Q: What surface does this minibinder cover on its target, the ricin B-like lectin R40G3 from Mesangiospermae?

Target: MRITSIKWHQKHQLKPNSFETRRFRAKQAAMSFLHHHHHHQGPPANPPPPRPAPFDGETIRNPTVRIFTKAEENYSLTVRDGTVVLAPTNPRDEFQHWYKDFRWGSQVKDEEGLPAFALVNKATGLAIKHSLGPTHPVRLIPFNPDYLDESILWTESHDIGEGYRCIRMVNNIRLNFDAFNGDKEHGGVHDGTTIVLWEWLKGKNQSWKIVPYYCKS

Starting binder: MRRYDREGDRYYYDEDGNRRANPEANKPIIDDFLSRGFARHFGPMGPEAAEFYREMRELMIRLLQ

Predicted starting complex, target first:
């Protein structure tokens, strides 16, 4: 009898504000959300608008950009083995060069009205695509200039301090670039750090700059 | 091979031309819900927060199928 009572108390006790208590309450909220949203799925998405004709890029010399986080400014975004990672900066490495492409930015804006852009890797022609969801790394797909694909479109926030900004999904600006384990508690940015999507927590590993590579003139 | 109008569309057409529910259609809705304060409670993205997020997300996806 006493042993059963002790086990019952241990089984049902949850400490306030503990991770387990927050997990339990989050599960309860999710169950309530699912009940209310089962019948509120929206109508099918409209077809994408017609794309404008692509420019002849041979006569246009666009600067490429470097992309880096406040968490480690000496590392740049690159493509390695089909994955978006941070690596030690090498300006001569074309895998660390990107085009910030605004061809759809007048037609596609985020909920704050900011124009969308694609990030296209110079060396591979691959665009950064939205992840499969938070916790998953951002993806890469071939850039198709003839097709508006919202899943490769991003916006920059307003300045969040010192010229840094969030890079956010165009269709959900609460999810932004996060250098995985790039915060101090998780060891920081290293060679091979992946990029995931997460909520803004004022983290240095969520604070980004997109800056041009200028040819010396 | 499955074809979608766009990522996240509610429907796709199977090999016979029949309209079928897209199992991915609820993921943007679920992620929109979960992105409205989850990290403030569970902290920066790391192994524990990621595991819990994925558990919650998978549960919600399954319950909406």
């Amino acid at each position: 009898m006493r042993i059963t009572s002790i086990k019952w108390h241990q089984k049902h006790q949850l400490k306030p504000n503990s991770f387990e208590t927050r997990r339990f309450r989050a599960k309860q909220a999710a169950m309530s959300f699912l009940h209310h949203h089962h019948h509120h799925q929206g109508p099918p998405a409209n077809p994408p608008p017609p794309r404008p004709a692509p420019f002849d890029g041979e006569t246009i010399r666009n600067p490429t950009v470097r992309i880096f986080t406040k968490a480690e400014e000496n590392y740049s975004l690159t493509v390695r083995d089909g994955t978006v990672v941070l690596a030690p900066t090498n300006p001569r490495d074309e895998f660390q060069h990107w085009y910030k492409d605004f061809r759809w930015g007048s037609q596609v804006k985020d909920e704050e009205g900011l124009p969308a852009f694609a990030l296209v890797n110079k060396a591979t022609g691959l665009a950064i695509k939205h992840s499969l969801g938070p916790t998953h790394p951002v993806r890469l797909i071939p850039f198709n200039p003839d097709y508006l694909d919202e899943s490769i479109l991003w916006t920059e926030s307003h300045d969040i301090g010192e010229g840094y900004r969030c890079i956010r999904m165009v269709n959900n600006i609460r999810l932004n670039f996060d250098a995985f384990n790039g915060d101090k508690e998780h060891g920081g940015v290293h060679d091979g750090t992946t990029i995931v999507l997460w909520e803004w927590l004022k983290g240095k590993n969520q604070s980004w700059k997109i800056v041009p590579y200028y040819c010396k003139s | 091979m499955r074809r979608y109008d766009r990522e996240g569309d509610r429907y796709y057409y199977d090999e016979d031309g029949n309209r079928r529910a897209n199992p991915e259609a609820n993921k943007p809705i679920i992620d929109d819900f979960l992105s409205r304060g989850f990290a403030r409670h569970f902290g920066p993205m790391g192994p524990e927060a990621a595991e819990f997020y994925r558990e919650m997300r998978e549960l919600m996806i399954r319950l909406l199928q």

A: It covers one face of a target helix, from F19 to L34, and a patch around target P134, T135 and W198, with several arginines among the nonpolar groups. All structures and binding outcomes here are predictions, with no measurements behind them. Each variant carries swaps in the binder and is compared with the working design, the best so far, which it replaces only if it ranks higher.

Q: Do F52L and M56L impair binding?

A: No, they greatly improve predicted binding, and both enter the working design. In the binder's third helix, L52 keeps target R23 but gives up A26, while position 56 moves from target K27 and A30 to A26 and K27. Binder M45 also gains target V196. The leucines may fit the target helix better, though neither can be credited alone.

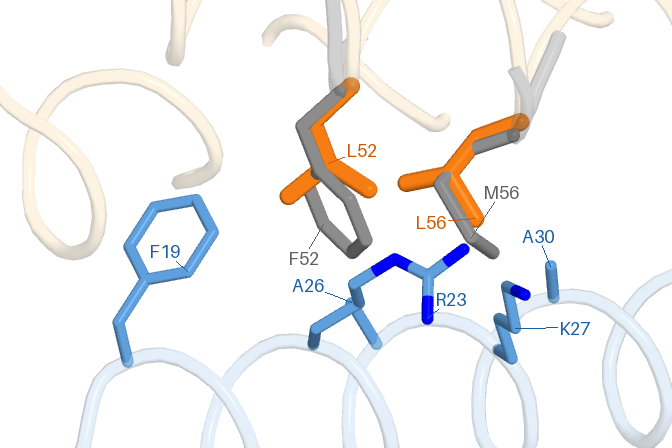
F52L and M56L, old side chains gray and new ones orange, with target R23, A26, K27 and A30 in blue. Here and below, any dashes link polar atoms that lie close in one sampled model; some don't hold up in repeat predictions, and the text doesn't count them.

Q: Would ordering M45Q with L64Y give me a better binder?

A: No, a far worse one is predicted, with no reliable pose. Binder loop residue M45 lies against target T135, F180, V196 and W198, and L64 in the third helix meets target L34 and H38. Polar glutamine plausibly suits the aromatic patch poorly, but tyrosine's bulk could also matter.

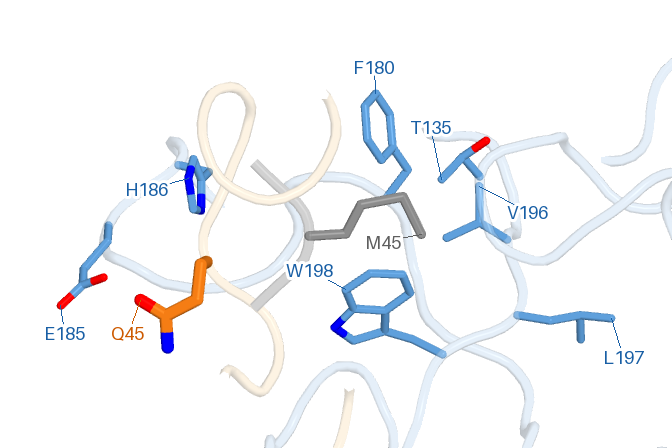
M45Q, overlaid on the earlier pose, with target T135, F180, V196 and W198.

Q: Are Y11H and G37Y likely to be harmful?

A: Yes, predicted binding is worse. Position 11, in the binder's first strand, loses its hydrogen bond to target Q41. Loop position 37 trades a backbone hydrogen bond with target E199 for one to the R25 backbone, plus contact with A26 and A29. The binder shifts, perhaps to accommodate the ring, and its S35 leaves target N172 and L175.

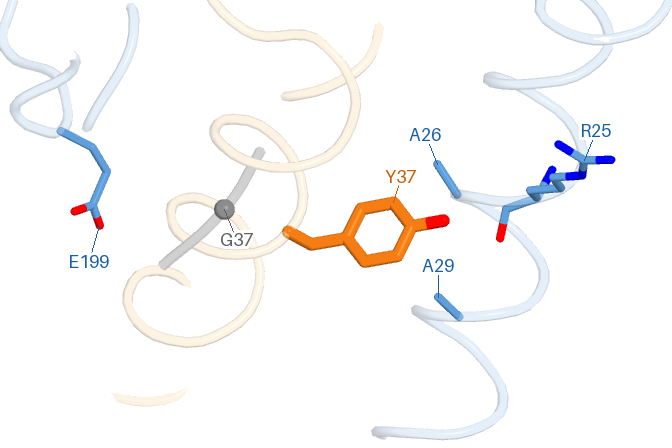
G37Y with target R25, A26, A29 and E199.

Q: I'm curious whether F38D and P44Q leave the target more firmly bound.

A: No, far less firmly in the prediction, and the binder's placement becomes uncertain. F38, in its second helix, rests on target W198, and its loop residue P44 on target L201. Both swaps put polar groups against nonpolar partners, a likely cost.

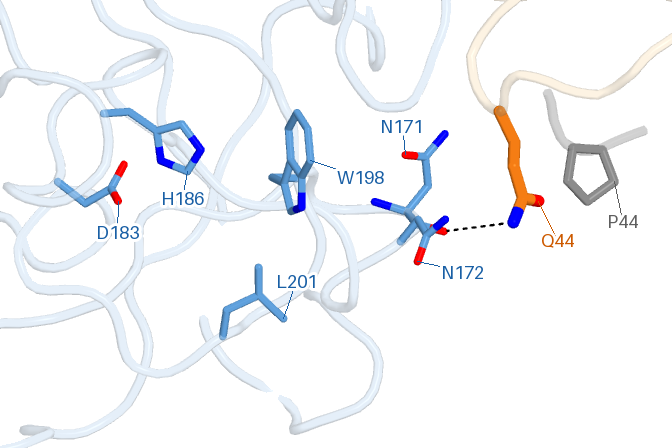
P44Q with target D183, W198 and L201.

Q: Do A49L and L52Q impair binding?

A: Yes, predicted binding is severely impaired, and no dependable pose emerges. In the binder's third helix, A49 only grazes target W198, while L52 contacts target R23. A larger residue at 49 may crowd the interface, and glutamine may cover arginine's nonpolar stem less well.

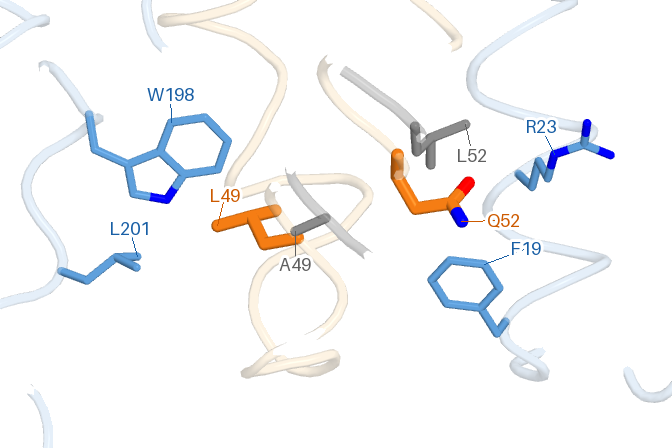
A49L and L52Q, overlaid on the earlier pose, with target F19, R23 and W198.

Q: Would H41R with L56M be a better binder to order?

A: No, it is predicted to be far worse. In the binder's second helix, position 41 loses its backbone hydrogen bond to target R22. The pose shifts, and binder F42 leaves target F19. The restored methionine keeps leucine's partners, target A26 and K27, so one possibility is that the new arginine sits badly near target R22 and R25.

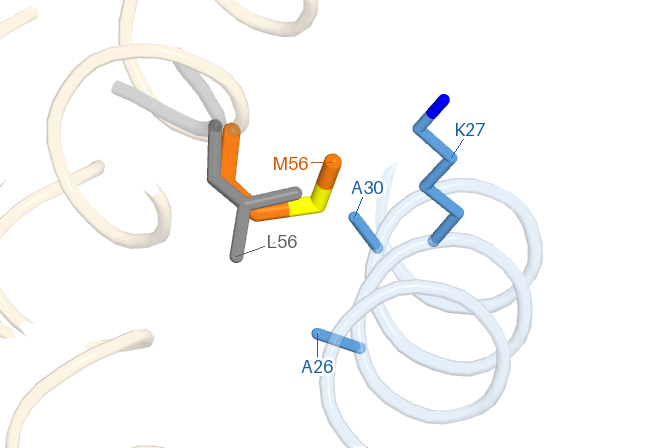
L56M with target A26, K27 and A30.

Q: Are D5R and R10P likely to hurt binding?

A: No, they are predicted to help, and both join the working design. In the binder's opening loop, D5 has no steady partner, whereas R5 lies against target Y147 and D149 and forms backbone-to-backbone hydrogen bonds with L148 and E150. Binder R6 gains a salt bridge to target E150, although position 10 gives up target G42 and P43. Removing a negative charge may let the loop settle on this acidic stretch despite nearby target K129, and proline may help shape it.

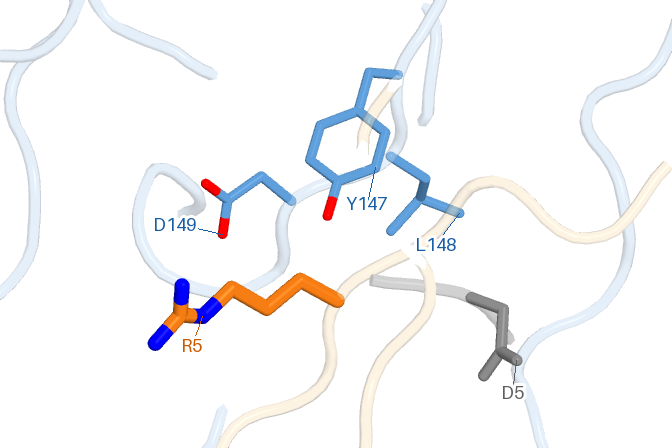
D5R, with the old binder overlaid on the new pose, beside target Y147, L148 and D149.

Q: I wonder whether D14L and F42Y hold the target more firmly.

A: No, the predicted hold is far weaker, with no trustworthy pose. Binder D14, in the first strand, only brushes target Y147, but F42 in the second helix nestles among target F19, R22 and A26. That site may have no room or partner for an added hydroxyl.

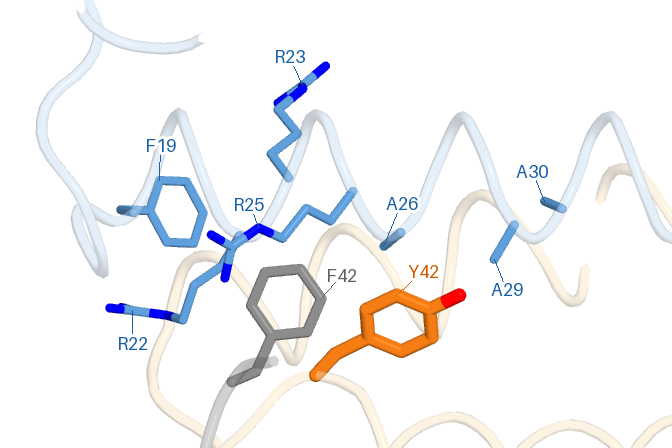
F42Y, overlaid on the earlier pose, with target F19, R22 and A26.

Q: Do H41D and G46I impair binding?

A: Yes, heavily, according to the prediction. Binder D41 keeps the backbone bond to target R22, and loop residue I46 gains packing against target H186. Elsewhere, binder F38 loses its backbone bond to target E199. The local contacts don't explain so large a drop.

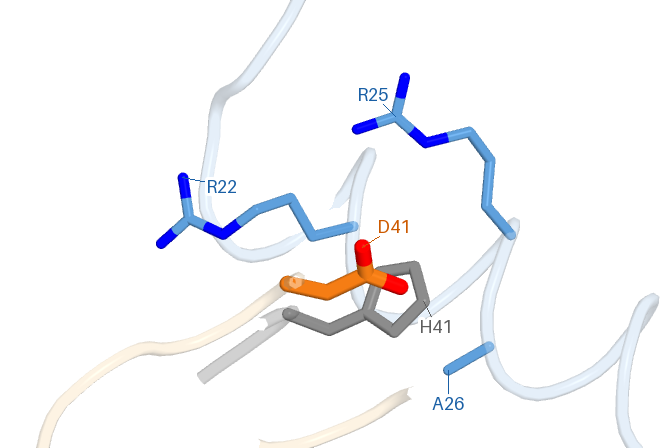
H41D with target R22, R25 and A26.

Q: Would ordering H41D with R36Y get me a better binder?

A: No, a far worse one is expected, and its pose is unresolved. R36, in the binder's first helix, lies against target R174 despite their like charges. Removing that repulsion brings no net benefit here, though H41D, beside target R22, clouds the reading.

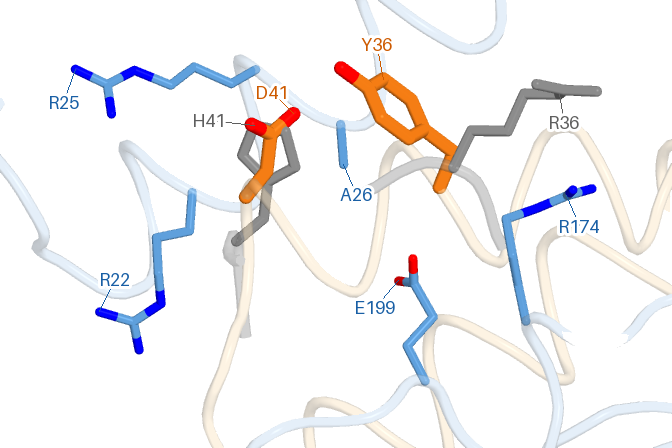
R36Y and H41D, overlaid on the earlier pose, with target R22, R25 and R174.

Q: Is Y13V with F42D likely to be harmful?

A: Yes, very harmful in the prediction, which cannot place the binder reliably. Binder strand residue Y13 makes a backbone hydrogen bond to target Y147, which valine could in principle keep. Aspartate at 42 removes the ring lying against target F19 and A26, probably a costly loss.

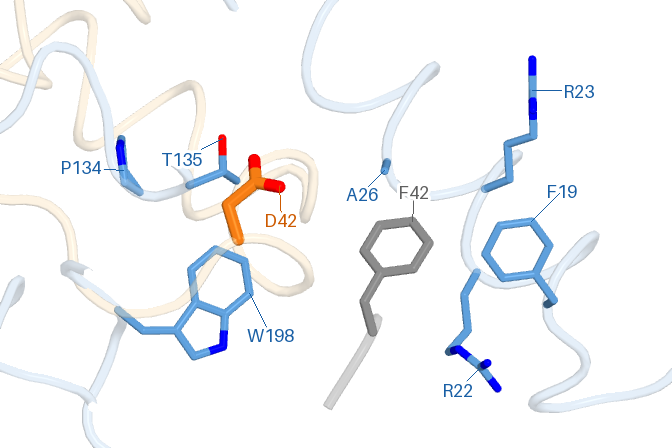
F42D, overlaid on the earlier pose, with target F19, R22 and A26.

Q: I'd like to know whether Y4F and Y13R leave the target more firmly bound.

A: No, far less firmly, as modelled. Binder loop position 4 loses target P49, position 13 loses target Y147, and binder R5 loses its backbone pairing with target E150. The contacts of this segment seem to depend on one another.

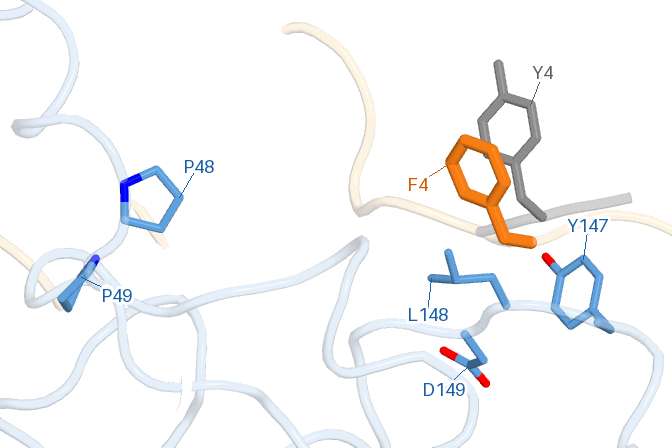
Y4F with target P48, P49 and Y147.

Q: Do S35D and M45L impair binding?

A: Yes, predicted binding falls sharply, leaving no credible pose. S35, in the binder's first helix, hydrogen-bonds to target N172 and R174 but also touches E199, which could repel aspartate. Branched leucine may not follow methionine's path along target F180, V196 and W198.

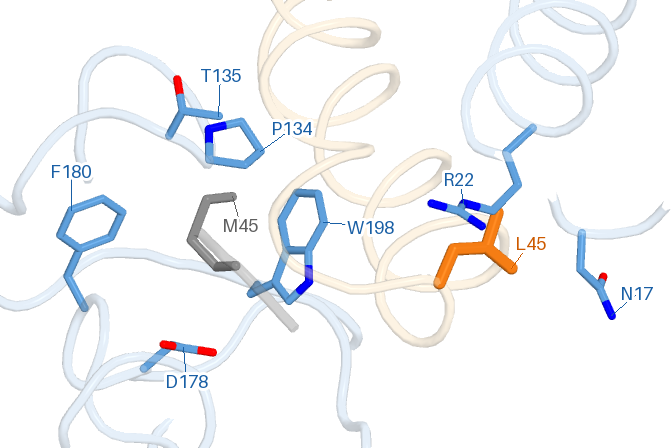
M45L, overlaid on the earlier pose, with target T135, F180 and W198.

Q: Would I get a better binder by ordering R6E with L52V?

A: No, a far worse one is predicted. Binder position 6 loses its salt bridge to target E150, plausibly through charge repulsion, and its neighbour R5 leaves target Y147. Binder V52 still reaches target R23 and adds F19, so the visible damage is in the opening loop.

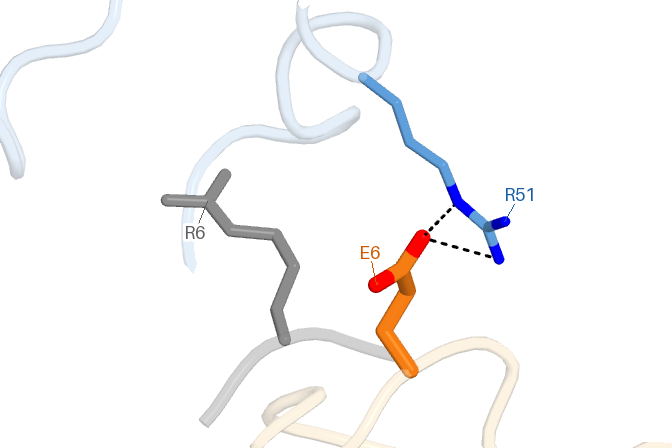
R6E, with the old binder overlaid on the new pose, beside target R51.

Q: Are D32Q and Y53L likely to do harm?

A: Yes, great harm is predicted, with no settled pose. D32, in the binder's first helix, forms a salt bridge with target R174, and Y53 in the third spans target P134, T135 and W198. Glutamine lacks the charge and leucine the broad ring, so either could be responsible.

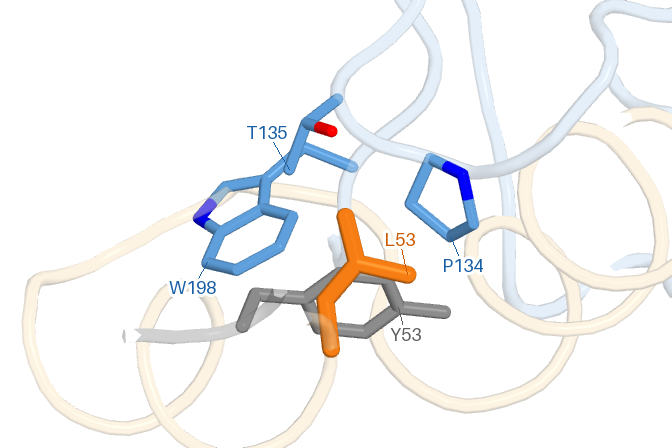
Y53L, overlaid on the earlier pose, with target P134, T135 and W198.

Q: I'm curious whether R3M and P47Y tighten the hold on the target.

A: No, the computed hold is far looser and the pose uncertain. Binder loop residue R3 leans on target Y147, while P47, starting the third helix, only skims target N181 and H186. Losing a positive charge or a helix-starting proline might matter, but the contacts don't settle it.

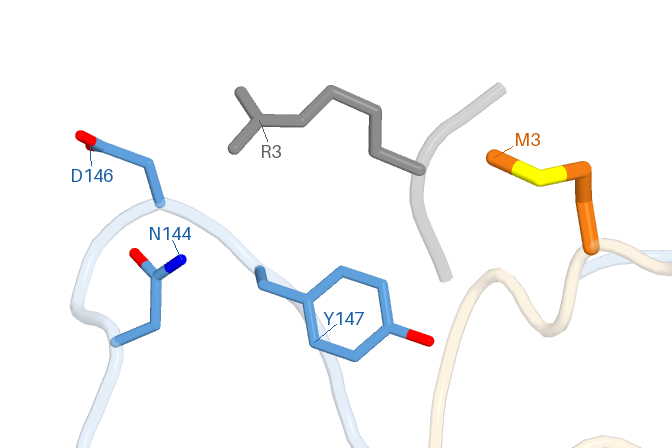
R3M, overlaid on the earlier pose, with target N144, D146 and Y147.

Q: Do R3Y and R6W impair binding?

A: Yes, predicted binding is much worse. Neither aromatic residue finds a steady partner, so the arginines' contacts with target Y147 and E150 disappear, and binder Y4 leaves target P49. Bulk apparently cannot replace positive charge in this loop.

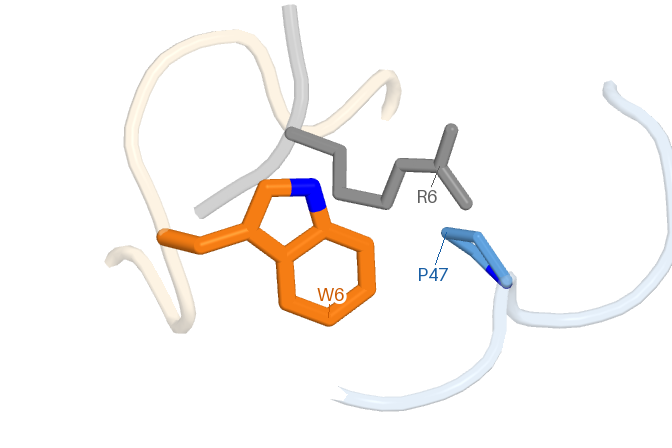
R6W, with the old binder overlaid on the new pose, beside target P47.

Q: Would ordering E7H with P47Y give me a better binder?

A: No, the prediction is far worse. Binder loop residue E7 hydrogen-bonds to target H130 and N171, and through its backbone to E150. Neither new residue makes a lasting contact, the pose shifts, and binder R3 and R5 leave target Y147. Histidine probably cannot sustain glutamate's network, though P47Y may contribute.

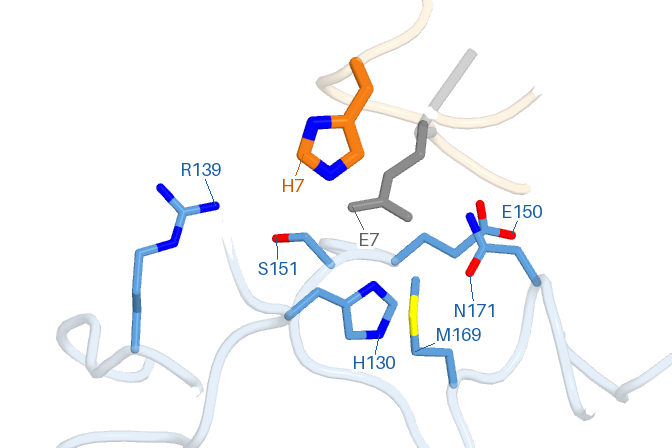
E7H with target H130, E150, S151 and N171.

Q: Which design ranks highest overall?

A: The one carrying D5R, R10P, F52L and M56L. It is predicted to bind far better than the start, with a confidently modelled interface.

Its sequence is: MRRYRREGDPYYYDEDGNRRANPEANKPIIDDFLSRGFARHFGPMGPEAAELYRELRELMIRLLQ

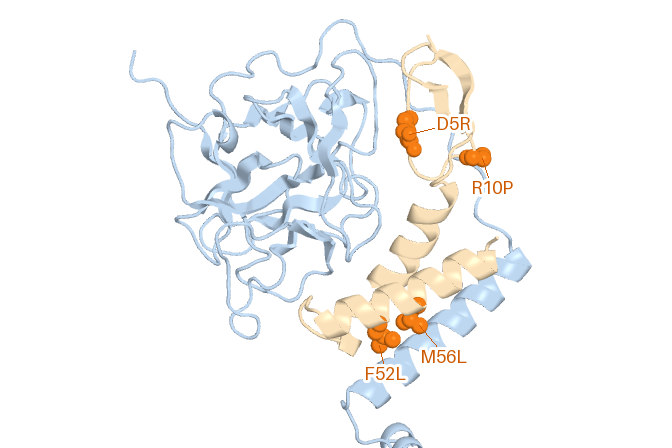
The final complex, target pale blue and binder pale orange, with side chains that differ from the start as orange spheres.

Q: What does this target want from a binder?

A: The predictions favor closely fitted nonpolar groups on two surfaces. Binder F42, L52 and L56 cover the target helix, while binder F38, M45 and Y53 surround target W198. That suggests leucines at 52 and 56, aromatic rings at 38, 42 and 53, and flexible methionine at 45.

They also favor polar anchors: binder arginines at 3, 5 and 6 along target Y147 to E150, glutamate at 7 for target H130 and N171, and aspartate at 32 and serine at 35 beside target R174.

They disfavor polar replacements in the nonpolar patches, acidic residues at binder positions 5 and 6, and bulky replacements for binder G37, G46 or P47. Even variants containing mild swaps such as F42Y or M45L rank far lower. Because every variant changes two residues, each preference at a single position remains an inference.